Client: What surface of the target does this binder cover?

Consultant: It covers a patch of strands and adjoining loops on a class-I glutamine amidotransferase from Methanosarcina siciliae, where hydrophobic side chains lie among charged ones. The 73-residue minibinder meets it with its second and third helices.

Client: Here is the target: MKIHCIRHVNFETPGTITEWIERKNHFLSTTHLYENESFPEIDTFDLLIVMGGPMNIYEYEKYPWLREEKAFLEKAIAGRKAVLGICLGAQLLADILKAEVFKNDSKEIGWFPVFAERTEKAEIPLLEGIPEKFLAFHWHGDTFSLPGGAKKLFESEACKNQGFTYENRVVGLQFHLEMSNETIGNVIENCRDELVEGRYIQKEDEMLNRPDLLKESEQLMFRLLDNLEKTITY

And here is the starting binder: MNEELRKKFYEEFKGLSDEEIREAIKEVREQIVEVMQAQQSSTDPEEIAELDKIEEILDIQLDILHKIQDERQ

Modelled complex:
Amino acid sequence: MKIHCIRHVNFETPGTITEWIERKNHFLSTTHLYENESFPEIDTFDLLIVMGGPMNIYEYEKYPWLREEKAFLEKAIAGRKAVLGICLGAQLLADILKAEVFKNDSKEIGWFPVFAERTEKAEIPLLEGIPEKFLAFHWHGDTFSLPGGAKKLFESEACKNQGFTYENRVVGLQFHLEMSNETIGNVIENCRDELVEGRYIQKEDEMLNRPDLLKESEQLMFRLLDNLEKTITY
Amino acid sequence: MNEELRKKFYEEFKGLSDEEIREAIKEVREQIVEVMQAQQSSTDPEEIAELDKIEEILDIQLDILHKIQDERQ
Repeated sequence: MKIHCIRHVNFETPGTITEWIERKNHFLSTTHLYENESFPEIDTFDLLIVMGGPMNIYEYEKYPWLREEKAFLEKAIAGRKAVLGICLGAQLLADILKAEVFKNDSKEIGWFPVFAERTEKAEIPLLEGIPEKFLAFHWHGDTFSLPGGAKKLFESEACKNQGFTYENRVVGLQFHLEMSNETIGNVIENCRDELVEGRYIQKEDEMLNRPDLLKESEQLMFRLLDNLEKTITY
Repeated sequence: MNEELRKKFYEEFKGLSDEEIREAIKEVREQIVEVMQAQQSSTDPEEIAELDKIEEILDIQLDILHKIQDERQ
């Protein structure tokens, strides 16, 4: 399978997704938007992965590439590509699918529970083997409404919409399952000003050095990727 | 055994209205969040073991509430 990744900033990487790609013998190409790299033709990949970043999706004057990125994402969805968006990437996909993207009532920063949608009437292939609850790493202040025609996947106490799928091939996750101790450390270093007092904001030492949580996150990330791969004809 | 506990919760919850089931699910989820946050904050193995038992019971309650909700659809 040919996988293309979009990265918005140098300290937010695909993390453990890279290991999954290697283990599966898939091919990875990358657009580094922060290096002014261009997008490939949509026919060159089967799966598009859109990483996070500290930007707001409407900051067009500060990040003019947002307009071109949104156009590219629209083209990929219209071309029936599989797409996984994480954090900022999920918000971009929600906007493309005509959902509202807005400030959540609370910031979520750190390890907090996520609850998987449980509906017996809607079998959702992406959720196969996913537990009903798990701890995930969060770093967000914005959220989204559920796009029309999408199925809700996840929620948390602080955030009603934590994940969605559209046509079982476009997936948005507001939280992170791909992080390592190093990548969490890098986000802390670059975004420290956001670590204020809050009910859903952990201290730095509560976020770092959690190898059991990182291992569980990796296993869940691989499960979601395996489930998404099953929906792709390539 | 978990089967006896599941039967006990089913008998307890089956008389609730649809609205009462929704409220019970909300309350159980809130308790699960509190337990999971306490597990993260604790360094006491005895406290963690007690919290694990509480979480197991809450998981069973949530499963049963969802089962009743599904049966009514």

Consultant: Every residue we discuss with a number above 100 is the target's, and the rest are the binder's. Each step is compared with the current lead, initially the starting binder. The structures and the effects on binding all come from computation, not measurement.

Client: What does I32S+Q40N+D70S do?

Consultant: It is predicted to be severely damaging. In the current lead, Ile32 on helix 2 rests against the target's Phe115 and Lys133. Gln40, further along, touches Leu135 and hydrogen-bonds to Gln202, Arg210 and the Trp111 backbone, while Asp70 on helix 3 forms a salt bridge with Arg118. Smaller side chains could weaken all these sites, but the variant cannot be placed reliably on the target, and no single substitution can be blamed.

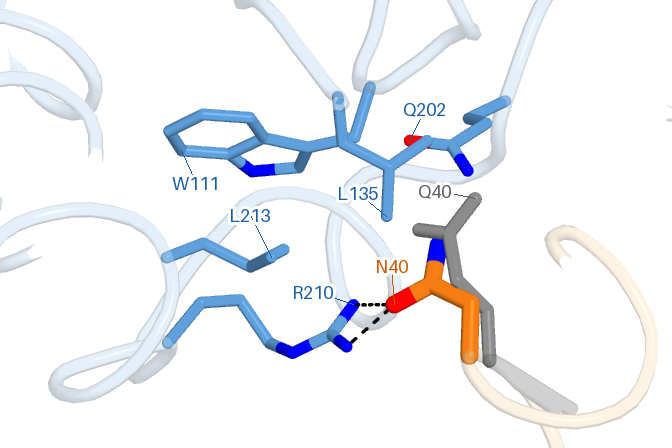
Q40N is shown with the old side chain in gray, the new one in orange, and target residues including Trp111, Gln202 and Arg210 in blue. Only one of the repeated predictions is pictured each time, with dashes for its possible hydrogen bonds; the text counts only contacts that most of the models share.

Client: How about H66Y, on helix 3?

Consultant: That is predicted to be tolerated, with no real change. His66 lies against the target's Arg118, and tyrosine keeps that contact while adding a hydrogen bond from its backbone. The binder's Gln37 also gains a bond to the Trp111 backbone. These additions bring no evident benefit, so the current lead stays.

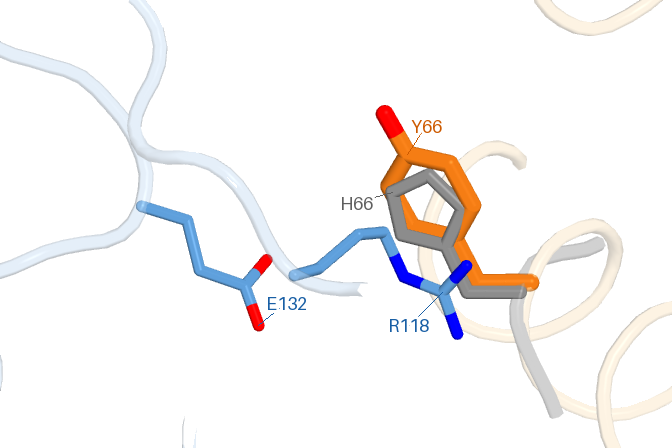
H66Y is shown beside the target's Arg118 and Glu132.

Client: And D59E?

Consultant: The prediction is that it is highly damaging. Asp59 on helix 3 pairs with the target's Lys133, and with glutamate no dependable binding arrangement emerges. The charge is the same and the side chain only one carbon longer, which suggests that this salt bridge depends on precise reach.

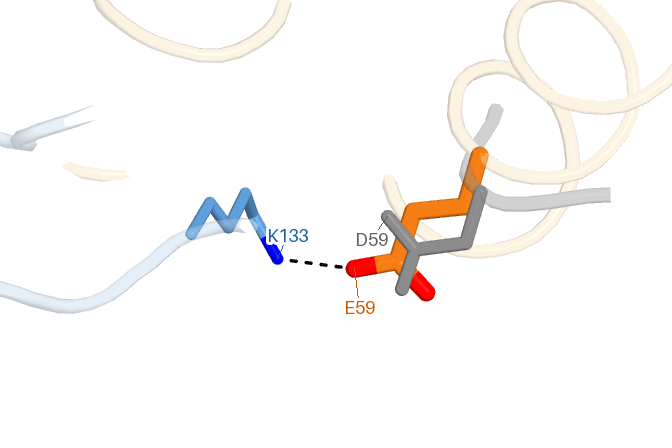
D59E appears with the target's Lys133.

Client: What about the same exchange a turn along, D63E?

Consultant: Here it is predicted to be tolerated, leaving things about level. Asp63 sits near the target's Glu132, another negative charge, whereas Glu63 makes no lasting contact. Gln37 again reaches the Trp111 backbone. Easing that repulsion apparently matters little, and the substitution is not kept.

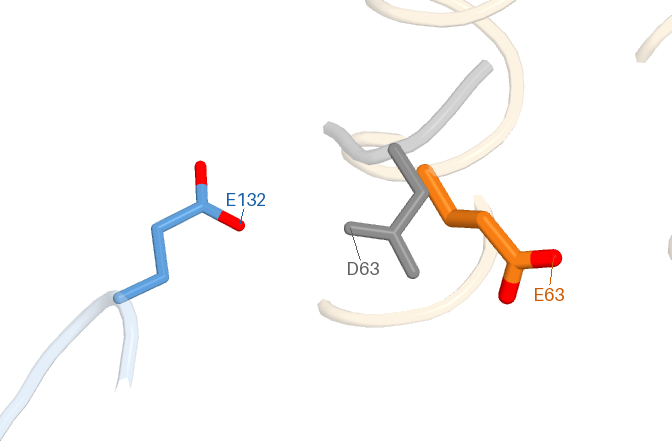
D63E appears with the target's Glu132.

Client: What follows from E55P+Q73R?

Consultant: This step is predicted to be damaging. Glu55 on helix 3 lies along the target's Lys133 and forms a salt bridge with it; proline, which also tends to disrupt helices, does neither. The terminal Gln73 only grazes Lys121, while Arg73 brings positive charge near Arg118. Helix 2 gains contacts with Arg199, but Ile32 leaves Phe115. Either substitution could be responsible.

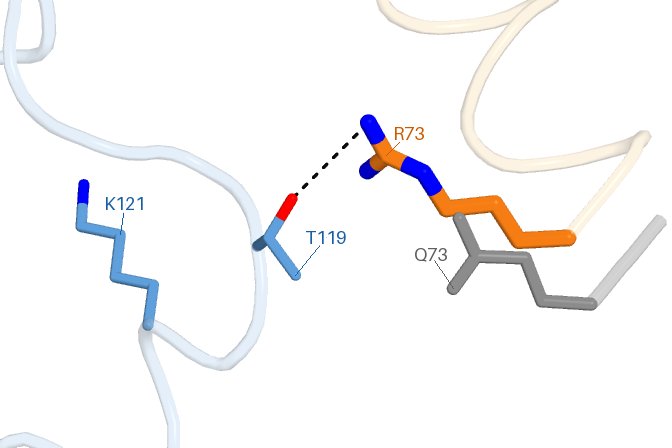
Q73R is drawn with the target's Thr119 and Lys121.

Client: And Q40S on its own?

Consultant: A damaging effect is predicted. Serine still hydrogen-bonds to the target's Arg210, but gives up glutamine's contacts with Trp111, Leu135 and Gln202. The binder's Gln37 takes over the bonds to Trp111 and Gln202 without making up the loss, so serine may simply be too small to fill this site.

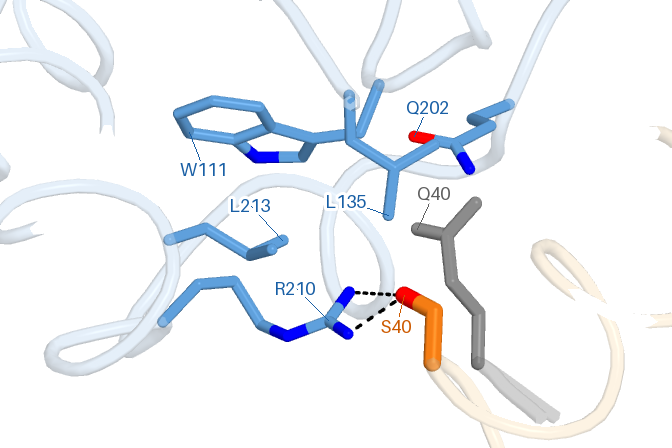
Q40S is shown among the target's Trp111, Leu135, Gln202, Arg210 and Leu213.

Client: How does H66Y+D70E fare?

Consultant: The pair is predicted to be tolerated, with no net gain. Tyr66 leans on the target's Arg118 as histidine does, and Glu70 preserves the salt bridge to it without aspartate's closeness to Glu120. The interactions are largely equivalent, and the starting binder remains the current lead.

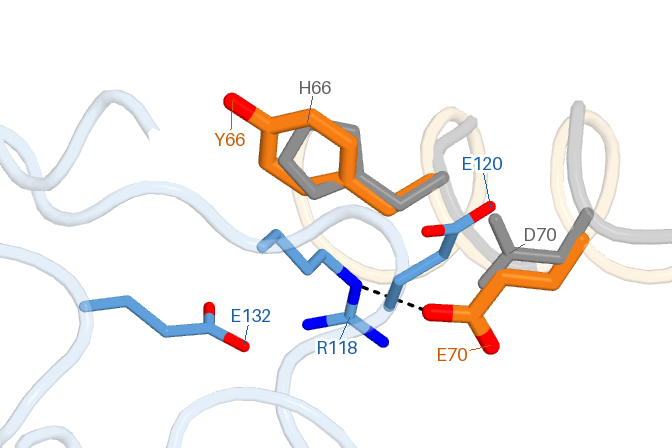
H66Y+D70E is shown with the target's Arg118, Glu120 and Glu132.

Client: What about D70R?

Consultant: It is predicted to be advantageous. Asp70 pairs with the target's Arg118 but sits near the negative Glu120. Arginine trades that salt bridge for a hydrogen bond to the Arg118 backbone and stretches along Glu120 and Lys121. Nearby, the binder's Leu62 and His66 engage Glu132, and Gln69 meets Thr119. Since Glu70 also avoids the repulsion without evident benefit, the gain probably reflects a closer fit of helix 3 to this loop. This becomes the current lead.

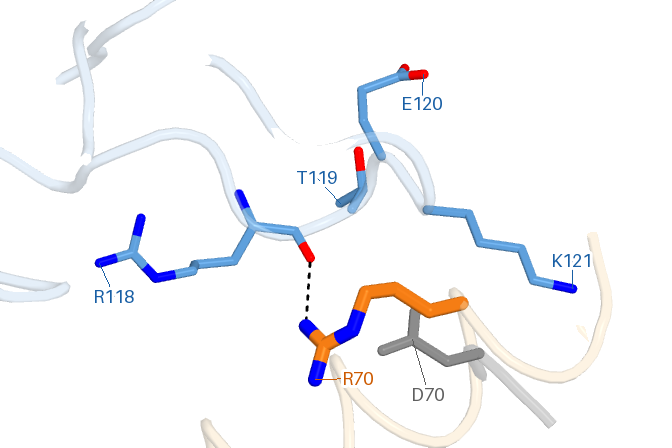
D70R is drawn with the target's Arg118, Thr119, Glu120 and Lys121.

Client: What happens with R29W+Q40Y?

Consultant: That combination is predicted to be strongly damaging. Arg29 on helix 2 lies against the target's Phe115 and forms a salt bridge with Glu155. Tryptophan touches Pro113, Phe115, Glu157 and Tyr200 but loses the charge pair. Tyr40 stays by Leu135, yet swaps glutamine's other partners for Asp212, Leu213 and Glu216. The whole binder shifts, and Ile32 and Val33 come off Phe115, perhaps because the large rings cannot fit the original arrangement.

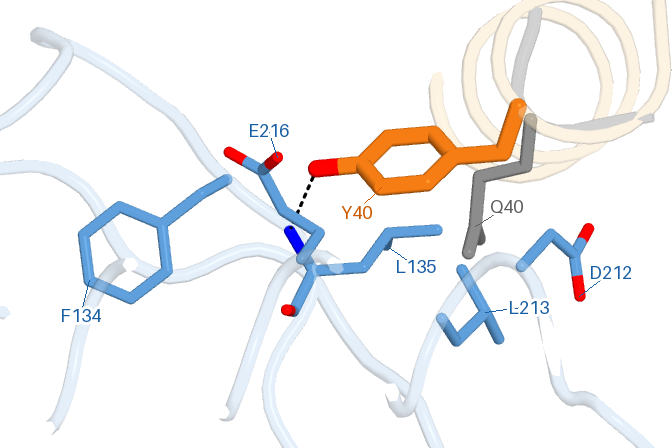
Q40Y is shown near the target's Leu135, Asp212, Leu213 and Glu216, with the old binder overlaid on the new pose.

Client: And R29Q+Q73N?

Consultant: It too is predicted to be very damaging. Gln29 still touches the target's Phe115, but offers Glu155 only a neutral hydrogen bond. In the current lead, Gln73 bonds to the backbones of Thr119 and Lys121, whereas Asn73 holds only Lys121, through its own backbone. Val33 also loses Phe115, and Gln40 loses Trp111. The missing salt bridge is a plausible cause, though this step cannot separate the substitutions.

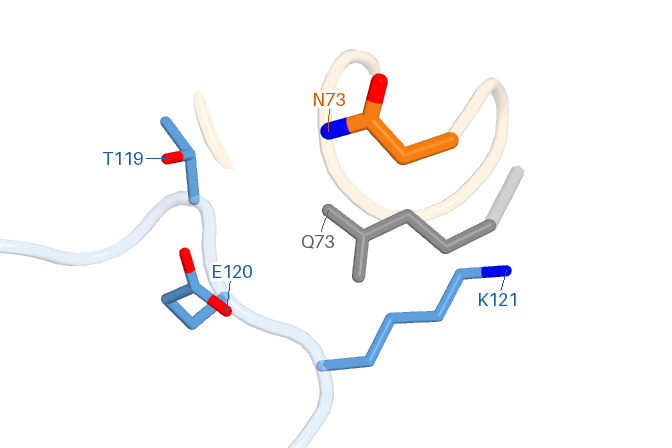
Q73N appears with the target's Thr119, Glu120 and Lys121.

Client: What does R29K+Q69L give?

Consultant: An advantageous result is predicted, and both substitutions join D70R in the current lead. Lys29 retains arginine's contact with the target's Phe115 and its salt bridge to Glu155. Leu69 on helix 3 touches Thr119, as glutamine does, while Leu62 and His66 lose contacts with Glu132. The contacts do not explain the gain, and neither substitution can take sole credit.

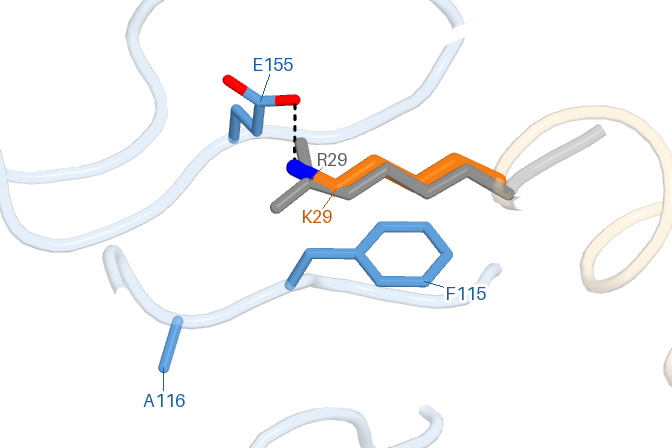
R29K is shown with the target's Phe115, Ala116 and Glu155.

Client: How about M36Y+E55W?

Consultant: This is predicted to be heavily damaging. Met36 on helix 2 nestles among the target's Pro113, Lys133 and Leu135. Tyrosine reaches Phe112 and bonds to Gln202 and the Trp111 backbone, while the binder's Gln40 loses its bonds to Trp111 and Arg210. Trp55 still touches Lys133 but cannot form glutamate's salt bridge. Crowding at 36, lost charge at 55, or both could account for it.

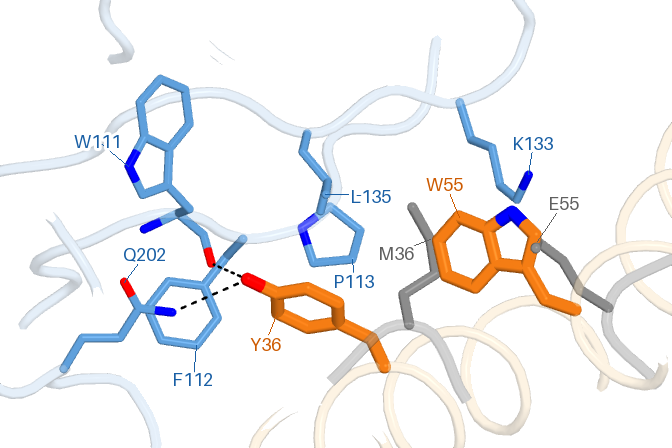
M36Y+E55W is drawn with target residues including Trp111, Pro113, Lys133 and Gln202.

Client: And R22N+K29F+D63R?

Consultant: Together they are predicted to be severely damaging. In the current lead, Arg22 on helix 2 just brushes the target's Thr119, Lys29 pairs with Glu155, and Asp63 lies near Glu132. The variant's placement is too uncertain to read new contacts. Losing the positive charge at 29 fits the earlier setbacks, though the other substitutions may contribute.

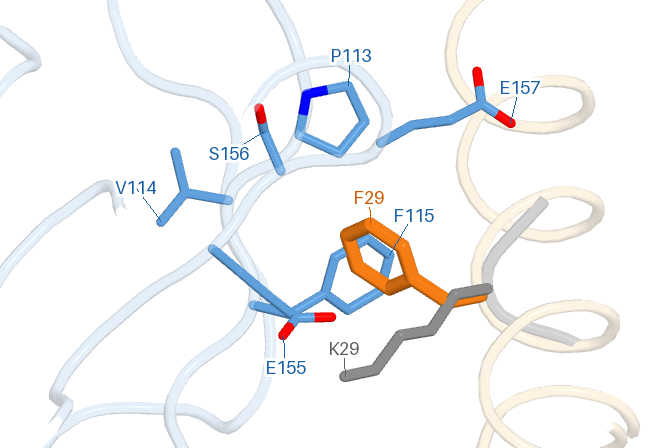
K29F is overlaid on the earlier design's pose, near the target's Phe115, Glu155 and Glu157.

Client: What comes of I32L+Q73N?

Consultant: They are predicted to be tolerated, making little difference, and are not carried forward. Leu32 covers the target's Phe115 and Lys133 just as isoleucine does. Asn73 gives up glutamine's hydrogen bonds and only skims Lys121, while Arg70 picks up Thr119. Those terminal bonds seem dispensable, which points to R29Q as the likelier problem in R29Q+Q73N.

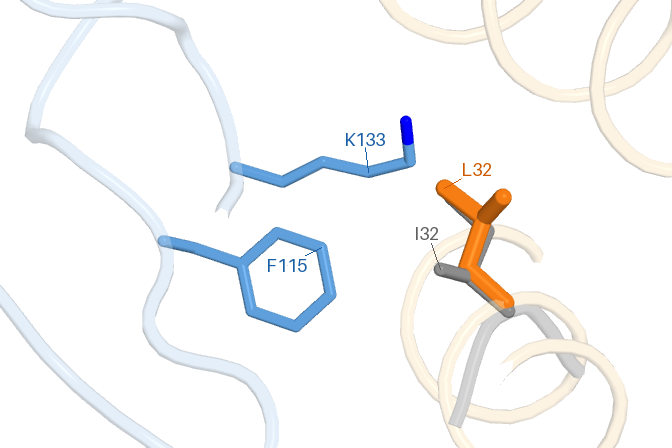
I32L appears with the target's Phe115 and Lys133.

Client: What about Q37M+Q40L+E50R?

Consultant: This step is predicted to be advantageous and becomes the current lead. On helix 2, Met37 keeps glutamine's contact with the target's Phe112 and adds Pro113. Leu40 gives up Trp111 and Leu135, settling against Arg210 and Leu213 with its backbone bonded to Arg210. Met36 gains Phe134, while position 50 on helix 3 has no stable partner before or after. Better hydrophobic coverage is a reasonable explanation, although no substitution is isolated.

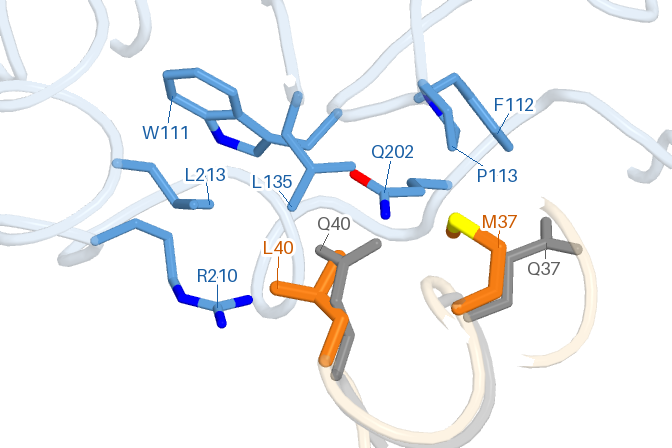
Q37M+Q40L is shown with target residues including Phe112, Pro113, Arg210 and Leu213.

Client: Which design is best overall?

Consultant: The one carrying R29K+Q37M+Q40L+E50R+Q69L+D70R. It is predicted to be far better than the start, with a confidently modelled interface. Its sequence is: MNEELRKKFYEEFKGLSDEEIREAIKEVKEQIVEVMMAQLSSTDPEEIARLDKIEEILDIQLDILHKILRERQ

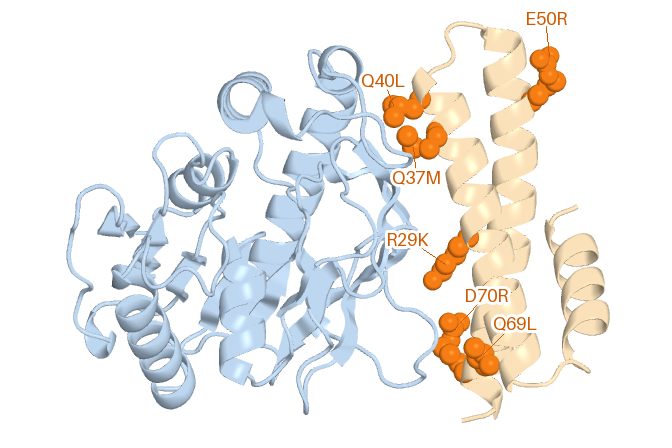
The whole final complex is shown with the target in pale blue, the binder in pale orange, and side chains that differ from the start as orange spheres.

Client: So what does this target want from a binder?

Consultant: The predictions favor aliphatic side chains along helix 2. The binder's Ile32, Val33, Met36 and Met37 cover the target's strands around Phe112, Pro113, Phe115 and Leu135, with leucine also acceptable at 32. Position 40 appears to need a medium-sized side chain, such as leucine, beside Arg210 and Leu213.

Around that core, they favor a positive residue at 29 for the target's Glu155, the binder's Glu55 and Asp59 for Lys133, and arginine at 70 along the loop from Arg118 to Lys121. Binder positions 63, 66 and 73 allow some variation.

They argue against lengthening Asp59 or shrinking position 40. Less certainly, because the evidence comes from combined substitutions, they also disfavor aromatic rings at 29, 36 or 40, and removing the charge at 29 or 55.